# An antibody interface on a bacterial DUF503 protein

A proline, set in a short loop between a helix and a strand, is the landmark of this site on a bacterial DUF503 domain-containing protein. The helix leading to it carries acidic and polar side chains, the strand beyond is largely nonpolar, and another helix contributes a pair of arginines. The binder is an antibody Fv with a heavy chain (HC) and a light chain (LC). Every structure and outcome described here is computed, and none rests on a binding measurement.

Target sequence: MFFTVVEFELGIPGSKTLKDKRKVVLSVITRLKSRYNIAIAEERKDERAERARFYFVTLNSSERELDSTLSKIEDYLSNLPNAVLLSYQRESMLIEEF

Starting design: VH: QVQLQQSGADLVRPGASVKLSCTASGFTLDTGTLHWVKQRPEQGLEWIGRILLFNGKAKYAPKFQDKATLTADTSSNTAYLQLSSLTSEDTAVYYCGRDNIFESWGQGTTLTVSS VL: DIVMTQSQKLMSTSVGDRVSITCKASQIIDDELAWYQQKPGQSPKPLIYLASTRNTGVPDRFTGSGSGTDFTLTINNVQSDDLADYFCLQYFDAPLTFGAGTKLELK

Predicted structure:
Amino acid sequence: MFFTVVEFELGIPGSKTLKDKRKVVLSVITRLKSRYNIAIAEERKDERAERARFYFVTLNSSERELDSTLSKIEDYLSNLPNAVLLSYQRESMLIEEF
Amino acid sequence: QVQLQQSGADLVRPGASVKLSCTASGFTLDTGTLHWVKQRPEQGLEWIGRILLFNGKAKYAPKFQDKATLTADTSSNTAYLQLSSLTSEDTAVYYCGRDNIFESWGQGTTLTVSS
Amino acid sequence: DIVMTQSQKLMSTSVGDRVSITCKASQIIDDELAWYQQKPGQSPKPLIYLASTRNTGVPDRFTGSGSGTDFTLTINNVQSDDLADYFCLQYFDAPLTFGAGTKLELK
């Protein structure tokens, strides 16, 4: 079983309030959860309206399928029409069941 | 003012390589995504690939995997499309496009590969 | 690869008409579809993203609709300035792929 944690950050051009930011954040979270088997959360400690930081976790029995999913998520984020992907960092590990 | 200025028209021989440039003004090429597209009259628009500017990581359409190389140089605020082993099929107009689903397009560079 | 099909290559119209240009995806792409306008000798101009959201400066007479696989660009009250080629683009999955285009011309 392979397990991955991803941290990514979005820049949100034209966002001036936390309300503006929250619209983009909820849209991204909703779309990713509907498309991929992930658990995702926004880092709420960053109060900048023009930036949002996210963490998600996922797992798969196939390393190849996991890598494909992570690549597809990166592509989705890179093509967002109203946000800019600023960073995308991942760390994968193998989990042995007992 | 956000603009993408592409290099001028180029005439090259088959088998050669060429490096097309796309220079940004009004913003810095350090984050976001830059796309490259090929256009021929009868073939329409074909996506070549994109480069993620925060890490320089490129992804290519399968058709261009062995043809194209995308790079970016933050010191000159310029991105590059290198095309290798040129043939007459590479004769086209090439566009660069800024993220947000090609919100900004360069003016295009006409490449002619003449035998 | 996701194939984007624009079944009409050429459409003839008159000023004041309503036209609909269709685009069909070979698989579900949700609403990750954009529309572009291109005139001879010019780079493409963005019109619509997320299937139905107009880019800044795009007139209200341009509307996009659809989701999943079937998408439509509708131009109401066609103007002479609207005579151009129109392309769809899917950005759901790489490689990004364009429709072959629909040319809009006067009768």

Numbering runs sequentially along each chain, not by an antibody scheme. Binder residues carry the prefix HC or LC, and residues without a prefix belong to the target. Each design is compared with the parent sequence, meaning the best one up to that point.

At the outset, HC CDR-H2 reaches from helix residues S71, E74 and D75 to the strand at L85 to Y88. Both chains meet the P81 loop, while LC CDR-L1 presents acidic side chains to R31 and R35.

## The P81 loop and its flanking helices

The first design combines HC N100Y with LC E32Y. HC N100, in CDR-H3, only grazes L80 and P81, whereas LC E32 forms salt bridges with R31 and R35 and rests against Y76. Predicted binding is much weaker, and no reliable pose emerges. The new ring may crowd the loop, or the lost charge pairing may be costly, but this design cannot separate the two.

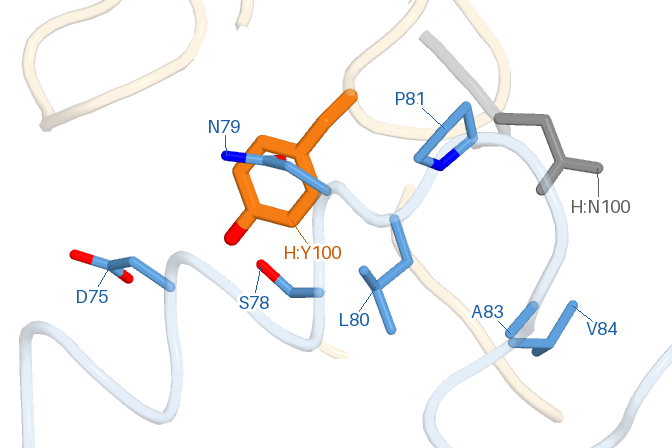
HC N100Y, overlaid on the parent's pose near N79, L80 and P81, with the old side chain gray, the new one orange and target residues blue. These views use one predicted model apiece and draw its polar contacts as dashes; the discussion ignores those that don't recur across predictions.

In CDR-L3, LC Y91I replaces a ring lying against N79, and LC D93Q neutralizes a residue with no consistent target contact. The pair gives much weaker predicted binding, with no dependable placement of the Fv. Since only the tyrosine has a steady contact to lose, the shorter reach of isoleucine is the more obvious suspect.

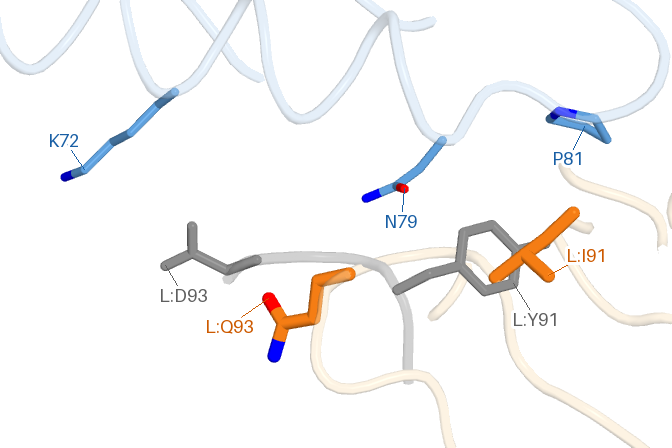
LC Y91I and LC D93Q beside K72, N79 and P81.

HC T33V comes next, together with HC N100S. The threonine, in CDR-H1, hydrogen-bonds to the backbone of S78, and the asparagine sits at the fringe of L80 and P81. Predicted binding becomes far weaker, and the arrangement of the complex is uncertain. Valine matches threonine in shape but lacks its hydroxyl, so the lost hydrogen bond is a plausible cause, although the serine may contribute.

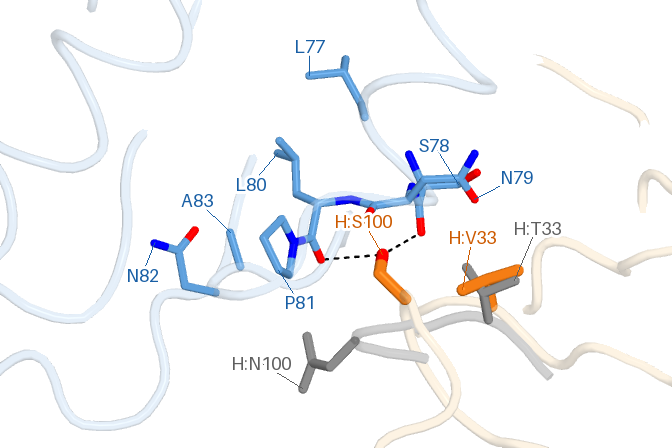
HC T33V and HC N100S near S78, N79, L80 and P81.

LC Y91V and LC F92Y alter neighboring rings, which lie against N79 and R35 respectively. Here predicted binding is much weaker, without a trustworthy pose. Both designs that put a small branched residue at LC 91 fare badly, suggesting a need for the ring, though each carries a second substitution.

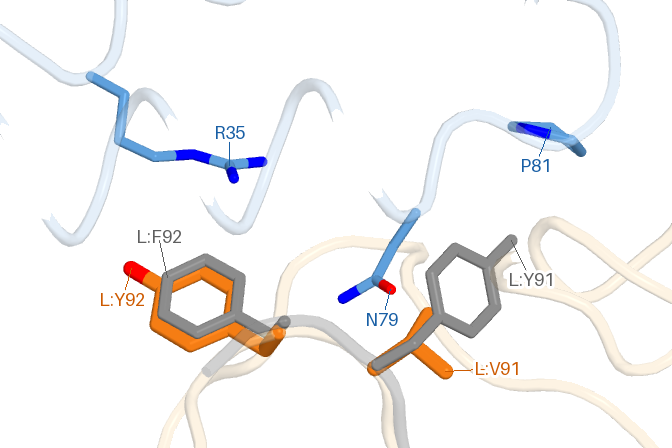
LC Y91V and LC F92Y, overlaid on the parent's pose beside R35, N79 and P81.

Another design pairs HC N100Y, at the edge of L80 and P81, with LC E32I, which removes the glutamate engaging R31, R35 and Y76. The result is far weaker predicted binding and no settled complex. Isoleucine offers the arginines neither charge nor hydrogen bonds. Tyrosine at HC 100 is also shared with the first design, so crowding at the loop remains a candidate.

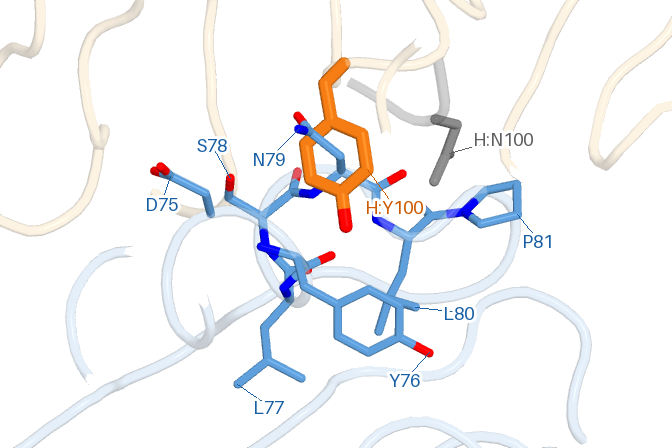
HC N100Y, overlaid on the parent's pose among Y76, S78, N79, L80 and P81.

## The charged helical surfaces

HC R50, in CDR-H2, forms a salt bridge with D75, and LC F92 leans on R35. With HC R50H and LC F92Q, predicted binding is much weaker and the Fv cannot be placed with confidence. Histidine is shorter than arginine and mostly neutral, making it a poor partner for the aspartate. Glutamine, meanwhile, gives up the flat face that an arginine can lie along.

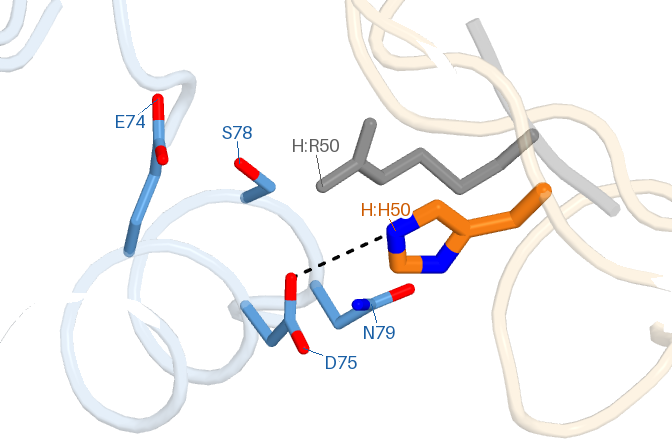
HC R50H near E74, D75, S78 and N79.

HC R50Y and LC E32M change the partner of D75 and the glutamate that spans R31, R35 and Y76. Far weaker predicted binding follows, again without a credible pose. Both replacements are neutral, so charge pairing is presumably lost on both helices at once. Neither loss can be weighed separately.

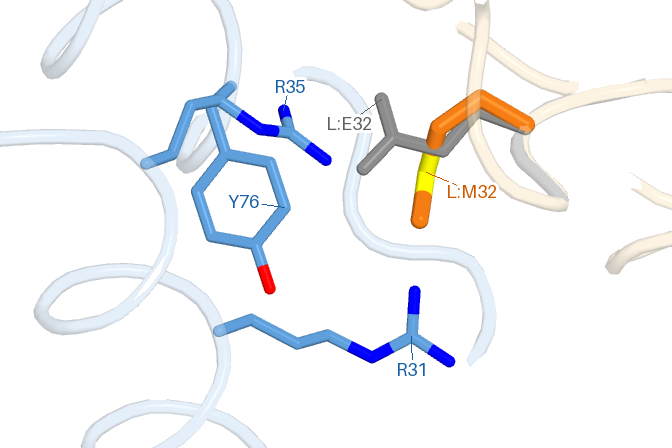
LC E32M, overlaid on the parent's pose beside R31, R35 and Y76.

HC N55V replaces a residue that just brushes E74, while LC D30E lengthens an acid paired with R35. Predicted binding is much weaker, and no clear binding mode appears. The contacts do not explain so large an effect. One possibility is that valine strains the CDR-H2 turn, since asparagine tolerates backbone angles that branched residues resist.

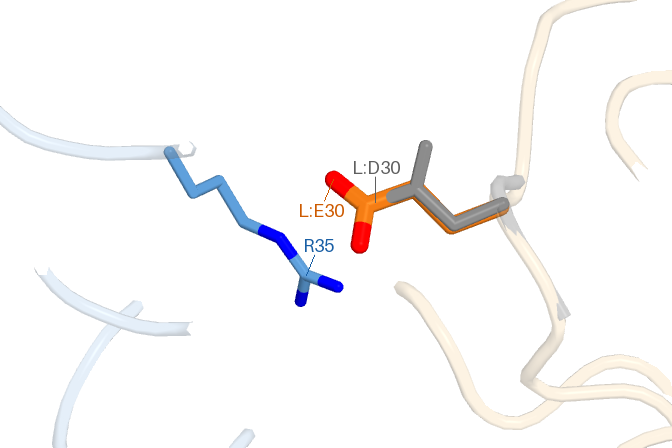
LC D30E, overlaid on the parent's pose beside R35.

HC L52 rests against E74, and LC D93 has no lasting target contact. Substituting them together, as HC L52R and LC D93Y, leaves predicted binding far weaker and the pose unresolved. An arginine might seem a natural match for E74, but it would sit close to HC R50 and may lack room. The new tyrosine could also be responsible.

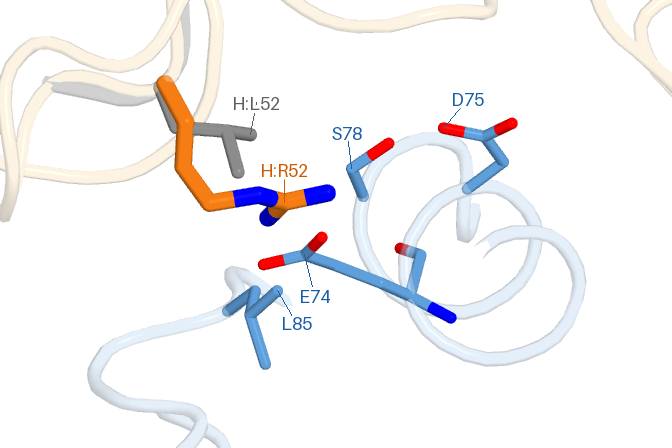
HC L52R, overlaid on the parent's pose near E74, D75, S78 and L85.

## From the loop to the strand

HC D99N removes a charge from a CDR-H3 residue that skims V84, and LC L50Y enlarges a CDR-L2 residue touching P81. Predicted binding is much stronger, and this design becomes the parent sequence. HC N99 settles against V84, and LC Y50 contacts R31 as well as P81. Nearby, LC E32 gains a hydrogen bond to Y76, LC Y49 meets N82, and the backbone of LC F92 bonds to R35, although LC D30 and LC E32 lose their salt bridges to R35. A ring spanning proline and arginine, and a neutral amide beside nonpolar valine, are both plausible sources of the gain.

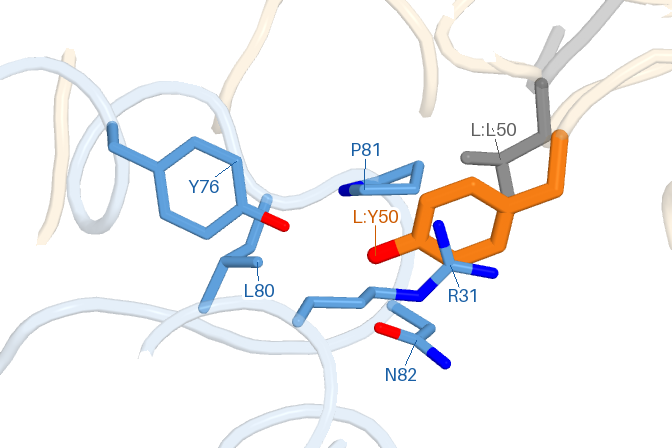
LC L50Y with R31, Y76, L80, P81 and N82.

On this background, HC L52Y replaces the leucine against E74, and HC F102Y adds a hydroxyl to a CDR-H3 ring with no stable target contact. Predicted binding is weaker, so neither is kept. HC Y52 touches L85, HC Y102 reaches P81, and HC R50 gains a hydrogen bond to S78. However, the backbone hydrogen bond between HC G32 and L85 disappears, as do the bond from HC T33 to S78 and the contact of HC F54 with L85. The larger residue at HC 52 may wedge the chain away from the target, which would also fit the result with arginine.

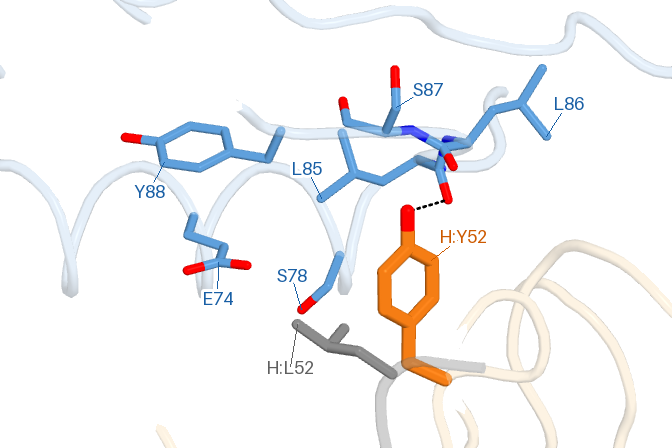
HC L52Y beside E74, S78 and the strand from L85 to Y88.

HC F54Y modifies the ring lying along L85, L86, S87 and Y88. It comes with HC I101P, at a position that touches P81 in the starting design but has no steady contact in the current parent. The pair makes predicted binding stronger and is carried forward. HC Y54 stays against L86 to Y88 and adds hydrogen bonds to E74 and the Y88 backbone, while HC P101 meets P81. A salt bridge from HC K57 to E74 and the contact of HC N99 with V84 are lost. The hydroxyl probably suits this polar margin of the strand, and proline may stiffen CDR-H3.

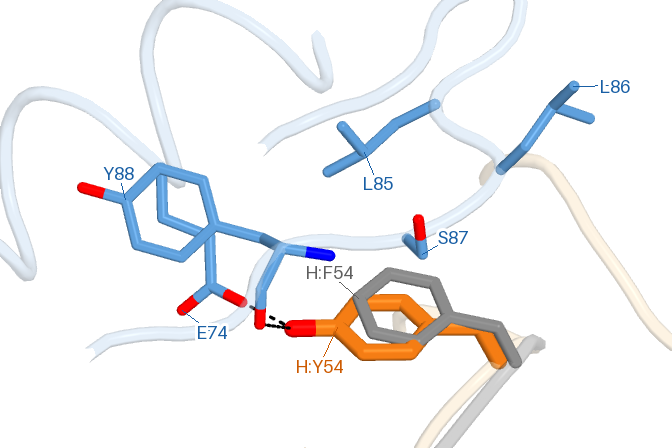
HC F54Y with E74 and the strand from L85 to Y88.

## CDR-H3, the arginine edge and the strand

In the current parent, HC N100 hydrogen-bonds to the N79 backbone and lies against N79 and P81. LC E32 pairs with R31 and, once more, R35, and it both touches and hydrogen-bonds to Y76. With HC N100G and LC E32Y, predicted binding is stronger, giving a new parent sequence. HC G100 makes only glancing contact with S78 to P81, while LC Y32 hydrogen-bonds to R31 and Y76 and lies against R35 and Y76.

A charge at LC 32 is therefore dispensable in this setting, perhaps because tyrosine supplies both a flat face and a polar tip. The same substitution fares badly alongside HC N100Y, which points toward bulk at HC 100 as the earlier difficulty, though the parents also differ.

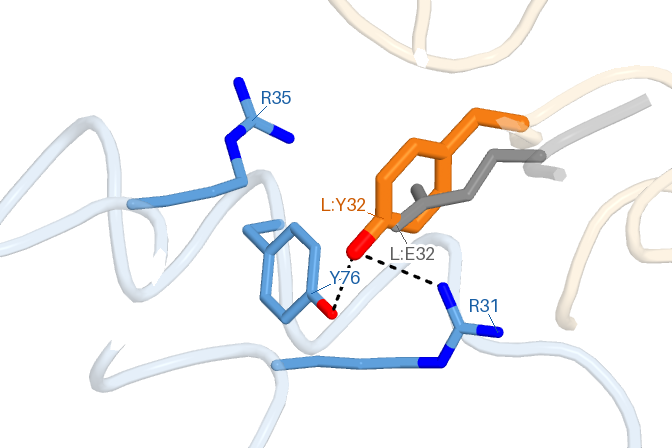
LC E32Y with R31, R35 and Y76.

HC N99R and LC Y91W enlarge an asparagine now barely reaching V84 and a tyrosine now resting on P81. Predicted binding is weaker, and the parent sequence stands. HC R99 contacts V84 and bonds to the A83 backbone, LC W91 lies against Y76 and N79, and HC H35 and HC G100 gain hydrogen bonds to N79. Yet LC Y32 loses its hydrogen bond to Y76, and LC Y49 its bond to N82. The added bulk may shift the loop, gaining central contacts at the light chain's expense.

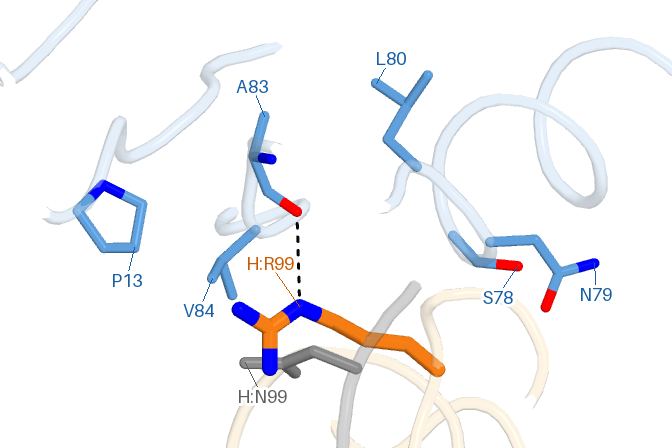
HC N99R near S78, N79, L80, A83 and V84.

HC Y54L replaces the tyrosine that covers L86 to Y88 and bonds to E74 and the Y88 backbone. LC Y49L replaces a framework tyrosine that touches P81 and bonds to N82. Predicted binding is much weaker, with no convincing pose. Leucine is nonpolar but has neither ring nor hydroxyl, so hydrophobicity alone seems insufficient at one or both positions.

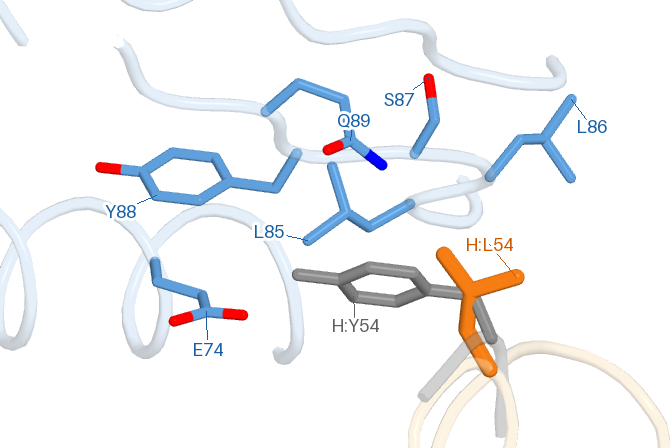
HC Y54L beside E74 and the strand from L85 to Q89.

LC Y32K and LC Y50D put charges in place of the tyrosine engaging R31, R35 and Y76 and the tyrosine spanning R31 and P81. Much weaker predicted binding results. LC K32 brings a positive charge close to R31, LC D50 scarcely reaches P81, and the backbone bond from LC F92 to R35 is lost. Repulsion and the loss of aromatic surface probably both contribute.

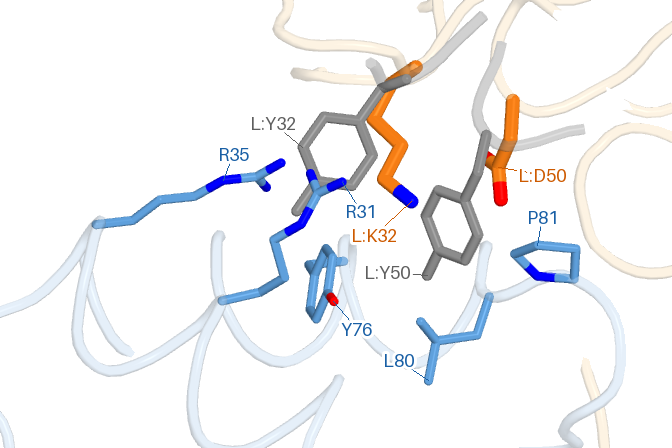
LC Y32K and LC Y50D with R31, R35, Y76, L80 and P81.

## The assembled interface

The best design carries HC F54Y, HC D99N, HC N100G, HC I101P, LC E32Y and LC L50Y. Its predicted binding is much stronger than that of the starting design, and its interface is modelled with confidence. The substitutions arrive in pairs, so their individual contributions remain unknown.

Final design: VH: QVQLQQSGADLVRPGASVKLSCTASGFTLDTGTLHWVKQRPEQGLEWIGRILLYNGKAKYAPKFQDKATLTADTSSNTAYLQLSSLTSEDTAVYYCGRNGPFESWGQGTTLTVSS VL: DIVMTQSQKLMSTSVGDRVSITCKASQIIDDYLAWYQQKPGQSPKPLIYYASTRNTGVPDRFTGSGSGTDFTLTINNVQSDDLADYFCLQYFDAPLTFGAGTKLELK

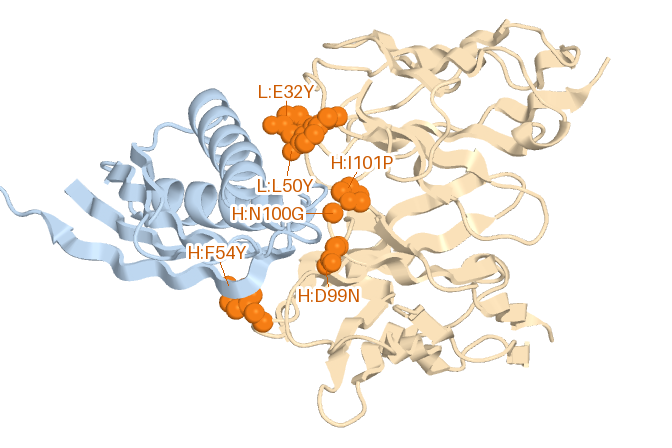
The whole final complex, with the target pale blue, the binder pale orange and side chains that differ from the start as orange spheres.

## What the target asks of a binder

The predictions favor aromatic side chains around the proline and the arginines. Tyrosines at LC 49, 50 and 91 surround P81, while LC Y32, LC Y50 and LC F92 lie against R31 or R35. Acids at LC 31 and LC 93 supply salt bridges to R31 and R35, respectively.

On the heavy chain, the favored arrangement keeps positive HC R50 and HC K59 facing D75, with a moderately sized leucine at HC 52 against E74. HC Y54 joins the strand to E74 through its ring and hydroxyl. HC T31 touches L86, HC G32 bonds to the L85 backbone, and the hydroxyl of HC T33 bonds to the S78 backbone. CDR-H3 fares best with compact, neutral asparagine, glycine and proline at HC 99 to 101.

The predictions argue against added bulk at HC 52, 99 or 100, a positive charge beside R31, removal of the arginine facing D75, and replacement of interface rings with smaller side chains. New contacts appear to offer little when they displace the hydrogen bonds that already position the two chains.